# Design review of a nanobody against a Phytophthora fragariae RxLR effector

The starting design was a 122-residue nanobody that sat against a mostly helical surface of its target, an RxLR effector protein from Phytophthora fragariae.

Target sequence: MLEAAKRDPGTTKIATRLQVAQMRDWIRGGKSFDDVLALLKLDDGVDKILANPALGTLGVYINQFNKINPGKQTNTIDRLTVQFGDEALAKMLEAAKKVPSTEKLAKELQVAQFAQWLAEGAKPANIW

Starting design: QVQLVESGGGLVQAGGSLRLSCAASGSISNLLFVGWYRQAPGKQRELVAVIFNDGSTYYADSVEGRSTISSDNAKNTVYLQLSSLKPEDTAVYYCNARRMRRAGERPPEHYWGQGTQVTVSS

Every structure and binding outcome here was computed, not measured. Numbering is sequential along each chain rather than by an antibody scheme, and residues are the binder's unless marked as the target's.

Leu32 and Phe33 of CDR1, framework Leu47, and Val50, Phe52 and Tyr58 of CDR2 covered a hydrophobic patch made of target Phe114, Trp117 and Leu118. CDR3 lay over an acidic region, where Arg98 formed salt bridges with target Asp86 and Glu120, and Arg101 with target Asp78. Each design was built from, and compared with, the best so far, called the incumbent.

1. With Y58W and R98P, the target was predicted to be held more weakly. No reliable pose emerged. Proline could not keep Arg98's salt bridges, a plausible cost, but its effect was inseparable from that of enlarging the ring that had rested on target Phe114 and Leu118.

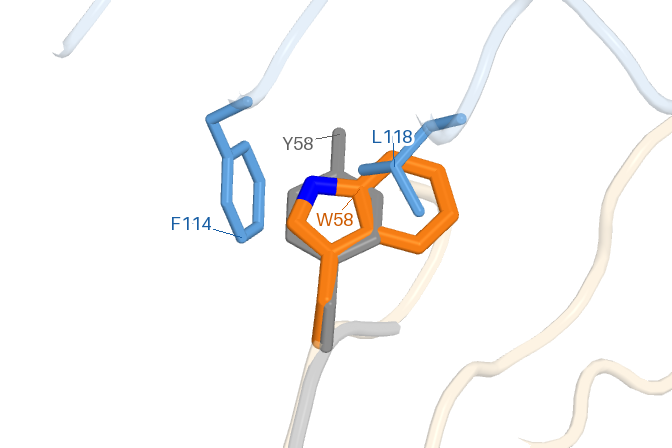
Y58W laid onto the earlier pose near target Phe114 and Leu118, with the old side chain gray, the new one orange and target residues blue. Throughout, dashed lines are the polar contacts of just the one model drawn; the discussion ignores those that don't recur across predictions.

2. Predicted affinity following Y58K, G104S and P108G turned out far lower. The binder could not be placed with confidence. Lysine brought a charge to the hydrophobic patch, while the CDR3 replacements may have disturbed the loop shape that let Gly104 hydrogen-bond to the backbone of target Val82.

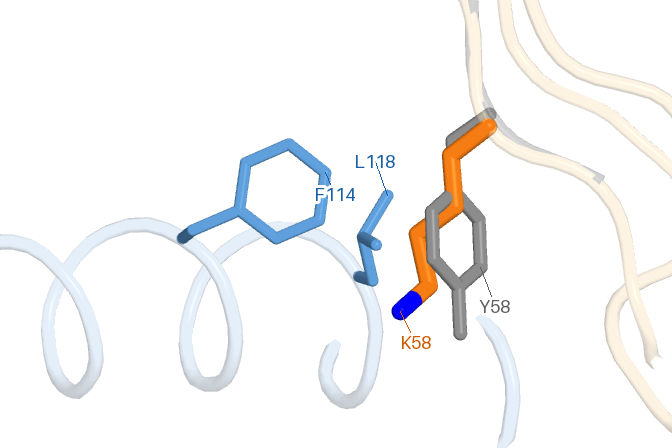
Y58K laid onto the earlier pose, beside target Phe114 and Leu118.

3. Upon M100F, R101F and A103S, the modelled complex formed less readily. In the incumbent, Met100 had lain against target Asp86 and Glu87, and Ala103 against target Phe84. The new pose was uncertain, but adding rings and removing Arg101's charge may have suited this acidic region poorly.

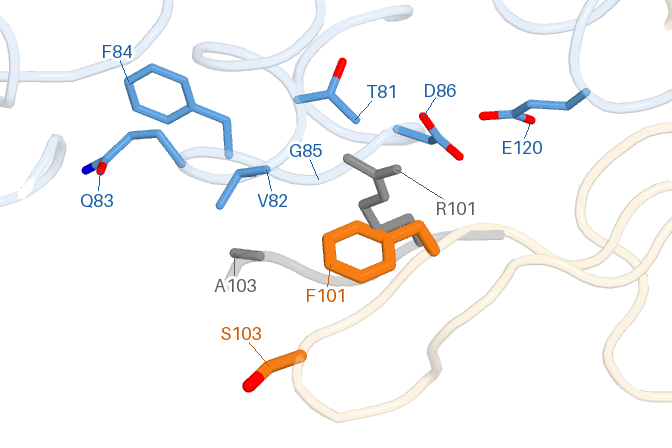
R101F and A103S with target Thr81, Val82, Phe84 and Asp86.

4. Variant Y58Q behaved as a compromised binder in the prediction. It had no dependable pose. As a lone replacement, it suggested that flexible, polar glutamine was a poor substitute for the tyrosine ring against target Phe114 and Leu118.

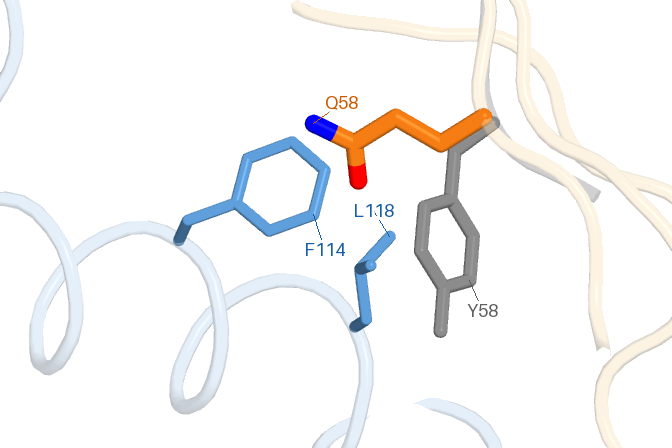
Y58Q laid onto the earlier pose, beside target Phe114 and Leu118.

5. The combination of F33Y, M100F and H110N impaired predicted binding. Phe33 had touched target Trp117, and His110 in CDR3 had hydrogen-bonded to target Glu120. The shorter asparagine may have missed that partner, although no trustworthy pose was available to show it.

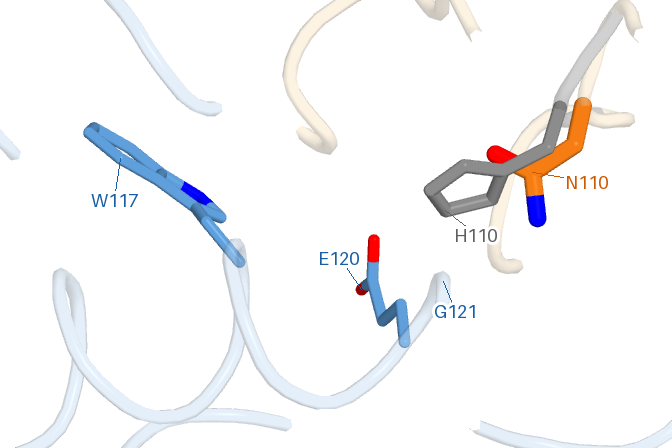
H110N laid onto the earlier pose, near target Trp117, Glu120 and Gly121.

6. With P108Y and H110Q, a weaker hold on the target was predicted. Pro108 had only grazed target Glu120, whereas His110 had both packed against it and hydrogen-bonded to it. Losing the histidine ring or the proline's rigidity could have mattered, but the new contacts were unresolved.

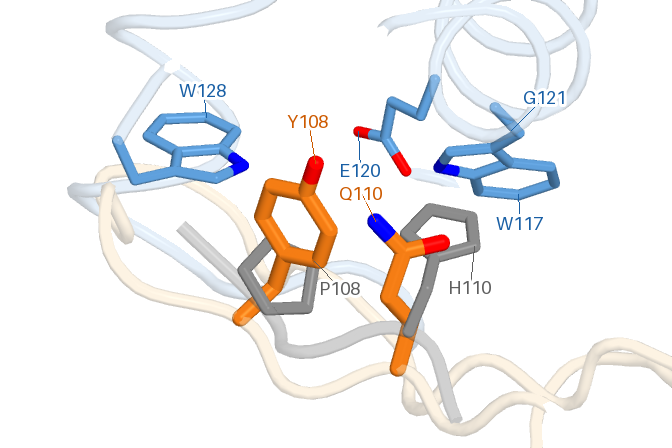
H110Q and P108Y laid onto the earlier pose, near target Trp117, Glu120 and Trp128.

7. Computed affinity following F33G, R99S and P108D turned out lower. The pose was again uncertain. Glycine removed the ring that had met target Trp117, and the other replacements made CDR3 more negative near target Asp86 and Glu120, so either lost packing or repulsion was plausible.

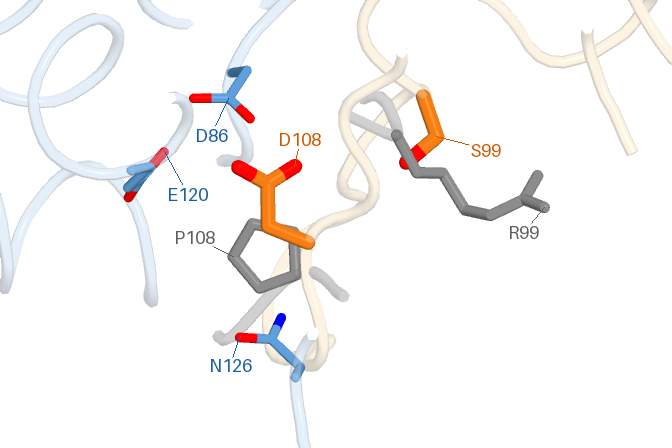
P108D and R99S with target Asp86, Glu120 and Asn126.

8. Upon F52Y and D54N, the modelled complex formed more readily, and this design became the incumbent. Tyr52 kept the old ring's contacts with target Phe114 and Trp117. Asp54 had lacked a steady partner, but neutral Asn54 hydrogen-bonded to target Glu94, which an aspartate would tend to repel. The binder shifted, bringing Phe33 onto target Leu118 and Asn53 onto target Trp117, while framework Tyr37 and Leu47 left target Leu118.

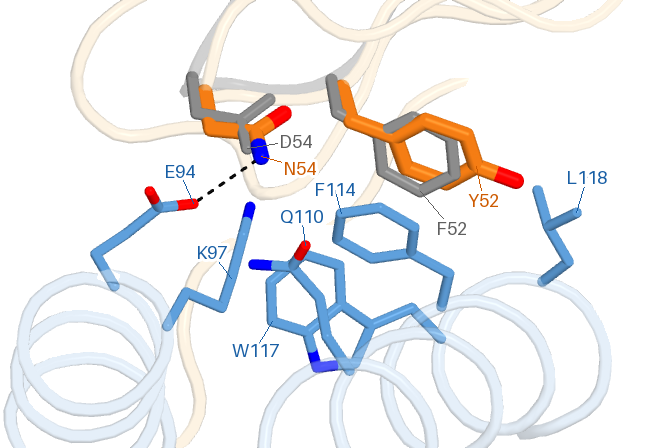
F52Y and D54N, with the old binder laid onto the new pose, near target Glu94, Phe114 and Trp117.

9. The variant with F33I, N53T and R98Q behaved as a poorer binder in the prediction. Ile33 kept target Trp117 but lost target Leu118, and Thr53 made no lasting contact. Gln98 still lay against target Trp117 but lacked the salt bridge to target Glu120. The pose moved, and any of these losses could have contributed.

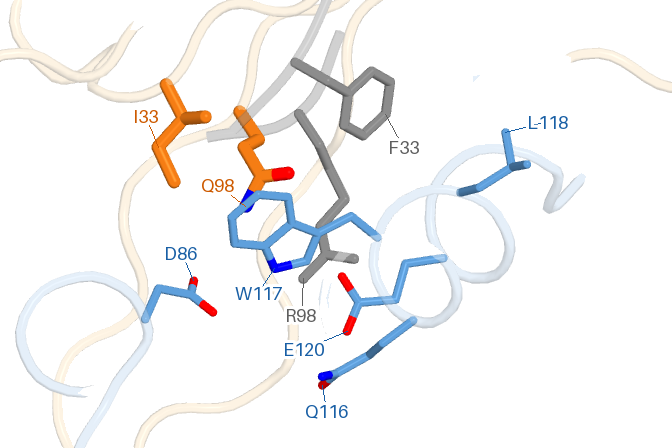
R98Q and F33I with target Asp86, Trp117, Leu118 and Glu120.

10. The replacement H110K severely impaired predicted binding. In the incumbent, His110 had hydrogen-bonded to the backbone of target Trp117, Leu118 and Glu120 and nestled against target Gly121 and Ala122. Lysine gave no reliable pose, suggesting that this site needed histidine's compact shape and bonding geometry more than a positive charge.

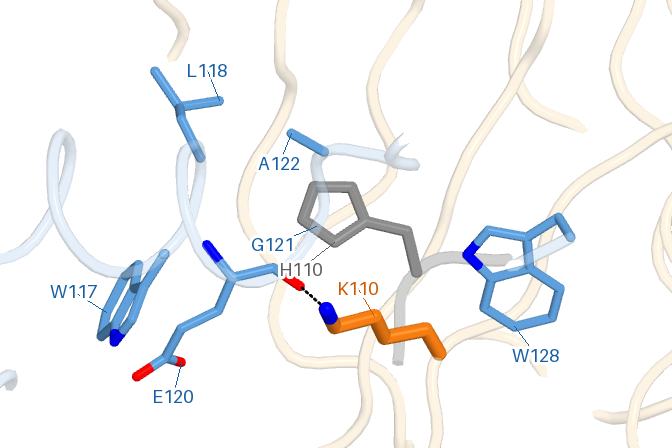
H110K with target Trp117, Leu118, Glu120, Gly121 and Ala122.

11. With L32G, the target was predicted to be held more tightly, and the replacement was carried forward. Leu32 had pressed against target Asp86 and Trp117, whereas glycine only brushed the tryptophan. Met100 now packed against both, and Arg101 against the aspartate, although His110 lost some backbone hydrogen bonds. Removing the CDR1 side chain probably made room for CDR3.

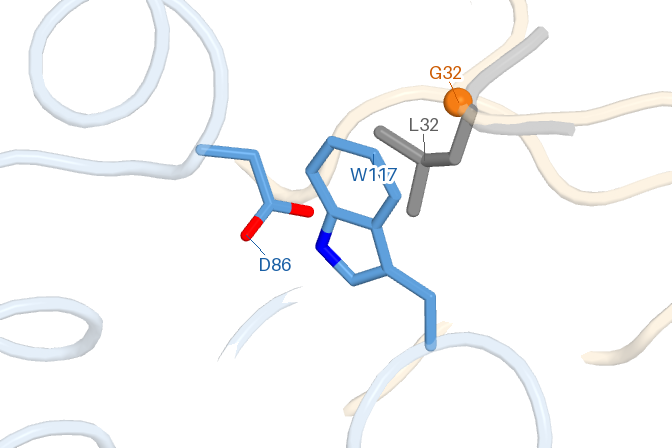
L32G with target Asp86 and Trp117.

12. Predicted affinity following Y52L, M100F and R101M was about unchanged, and the incumbent stayed. Leu52 reached target Trp117 as well as Phe114, and Phe100 added target Glu87. Met101 gave up a salt bridge to target Glu120 but kept the backbone's hydrogen bonds to target Asp86. Added packing may have offset that loss and the loss of Asn54's bond to target Glu94.

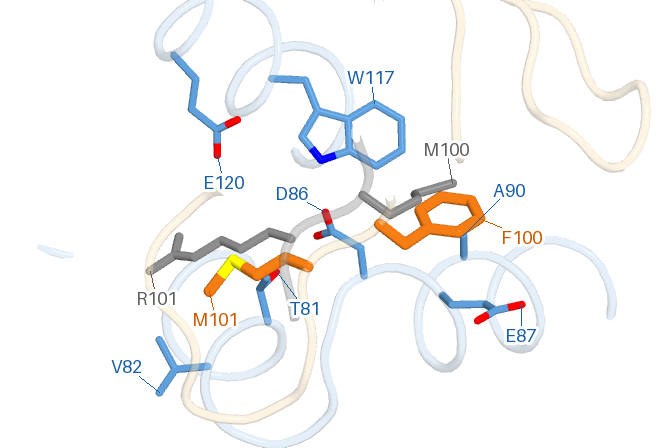
R101M and M100F with target Thr81, Asp86, Glu87, Trp117 and Glu120.

13. Upon G32W, R102L and G104F, the modelled complex formed far less readily. Trp32 gained packing against target Asp86, Ala90 and Trp117, Phe104 added target Gln83, and position 102 stayed peripheral. However, Phe33, Asn53 and Asn54 lost their respective contacts with target Leu118, Trp117 and Glu94. Bulk at position 32 may have displaced more useful interactions, though this design did not isolate it.

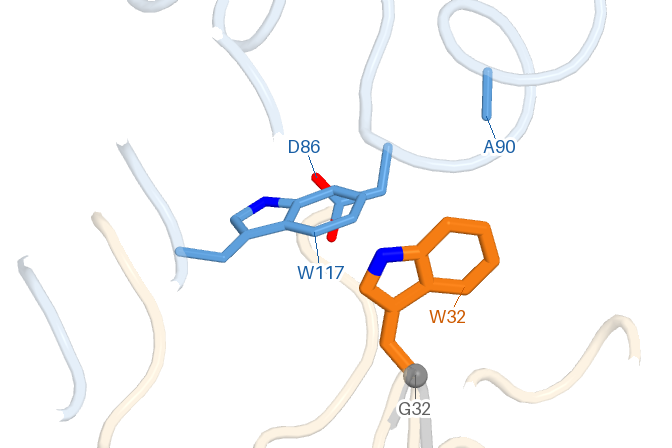
G32W, with the old binder laid onto the new pose, near target Asp86, Ala90 and Trp117.

14. Variant N54D behaved as a much weaker binder in the prediction. Asn54 had hydrogen-bonded to target Glu94 and touched target Phe114, whereas aspartate paired with target Lys91 in a shifted pose. Phe33, Asn53 and Met100 also lost contacts with the hydrophobic patch. This reversal isolated the value of Asn54, with repulsion from target Glu94 a likely reason.

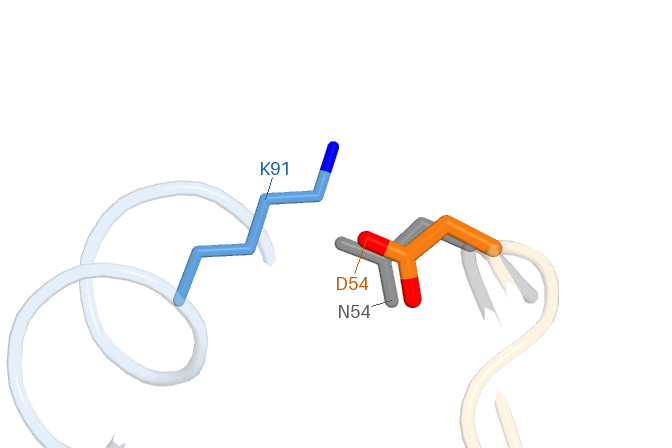
N54D, with the old binder laid onto the new pose, beside target Lys91.

15. The combination of Y52F, R99P and R106E improved predicted binding and became the incumbent. Tyr52 had by then touched only target Phe114, while Phe52 also reached target Trp117 and Leu118. Asn54 gained a hydrogen bond to target Gln110, and His110 gained one to target Glu120 while losing other contacts. Pro99 only skimmed target Asp86 and Glu106 had no steady partner, so contacts did not explain their role, and no single replacement could be credited.

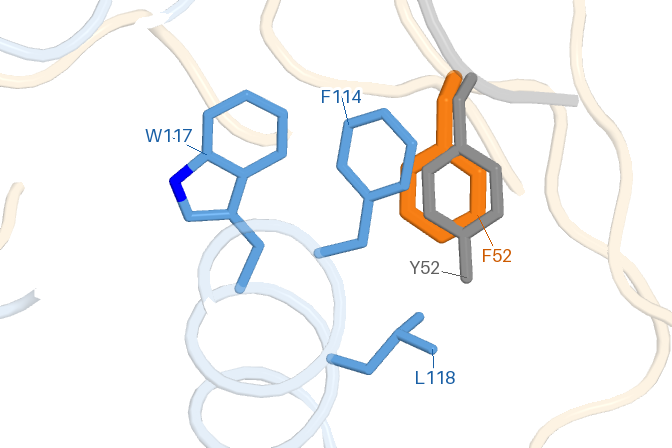
Y52F with target Phe114, Trp117 and Leu118.

16. With R98K and P107E, the target was predicted to be held about as tightly, and neither replacement was kept. Lys98 preserved the salt bridge to target Asp86 and the packing against target Trp117, but not the bridge to target Glu120. Glu107 sat close to both acids, and the contacts did not explain why that was tolerated.

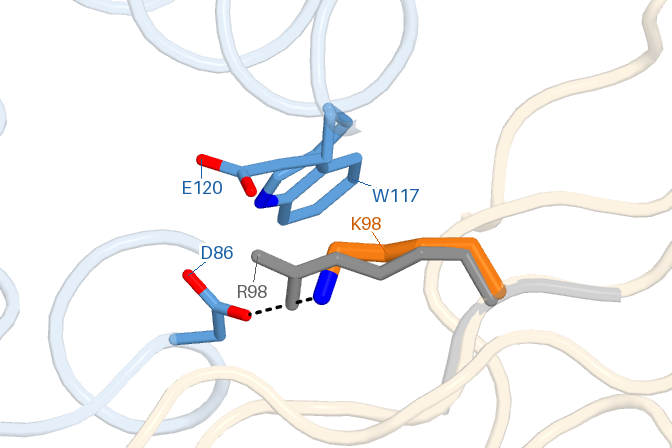
R98K with target Asp86, Trp117 and Glu120.

17. Computed affinity following R98N and P107N turned out far lower. Asn98 lost the salt bridges to target Asp86 and Glu120 and the packing against target Trp117, and Asn107 found no stable contact. The binder shifted, loosening Phe33, Val50 and Phe52 on the hydrophobic patch. Set beside the lysine and glutamine designs, this suggested that position 98 needed a long, positive side chain, although it was never changed alone.

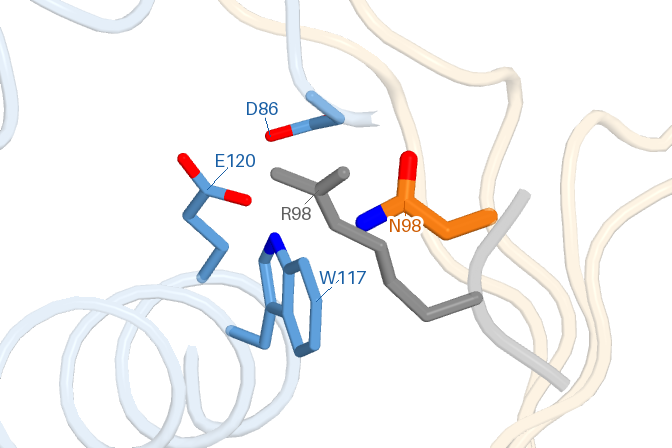
R98N with target Asp86, Trp117 and Glu120.

18. Upon Y58V, the modelled complex formed less readily. Tyr58 had only lightly touched target Leu118 in the incumbent. Valine met target Phe114 in an altered pose, in which Phe52 lost that residue and Phe33 and Val50 lost target Leu118. The tyrosine may therefore have helped set the binder's orientation despite making little direct contact.

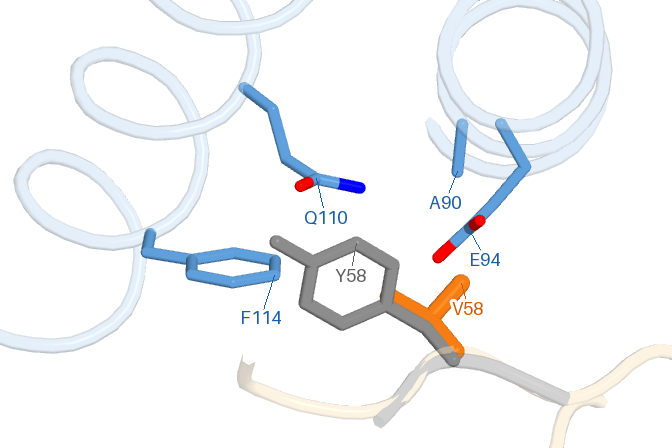
Y58V, with the old binder laid onto the new pose, near target Glu94, Gln110 and Phe114.

Design 15 was the best overall, carrying L32G, D54N, R99P and R106E, with position 52 back at phenylalanine. Its predicted binding was far better than that of the start, and its interface was modelled with moderate confidence.

Final design: QVQLVESGGGLVQAGGSLRLSCAASGSISNLGFVGWYRQAPGKQRELVAVIFNNGSTYYADSVEGRSTISSDNAKNTVYLQLSSLKPEDTAVYYCNARPMRRAGEEPPEHYWGQGTQVTVSS

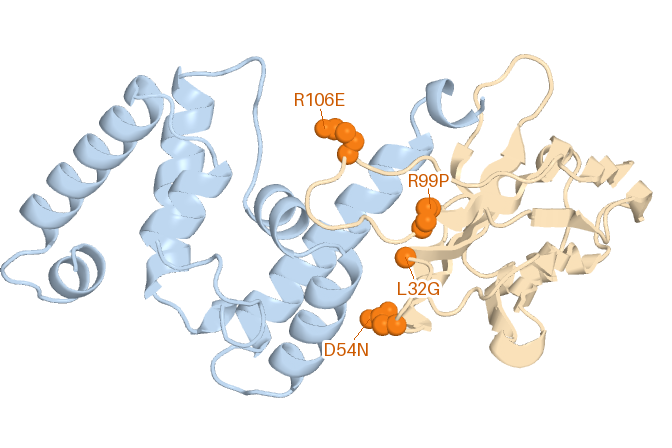
The whole final complex, with the target pale blue, the binder pale orange and side chains that differ from the start as orange spheres.

Overall, the predictions favored hydrophobic cover for target Phe114, Trp117 and Leu118, supplied by Phe33, Val50 and Phe52, with Tyr58 retained at the edge. Beside that patch they favored neutral, hydrogen-bonding Asn54 facing target Glu94, and glycine at position 32, which apparently left room for Met100. In CDR3 they favored a long, positive side chain at 98 for target Asp86 and Glu120, histidine at 110, and backbone hydrogen bonds from positions 101 and 104 to target Asp86 and Val82.

Single replacements argued against aspartate at 54, lysine at 110, leucine at 32, and glutamine or valine at 58. Combined replacements argued, less directly, against neutralizing position 98 or replacing Phe33. New contacts alone were no assurance of better predicted binding: the shifted poses that brought framework Leu47 onto target Phe114 all fared worse than their incumbents.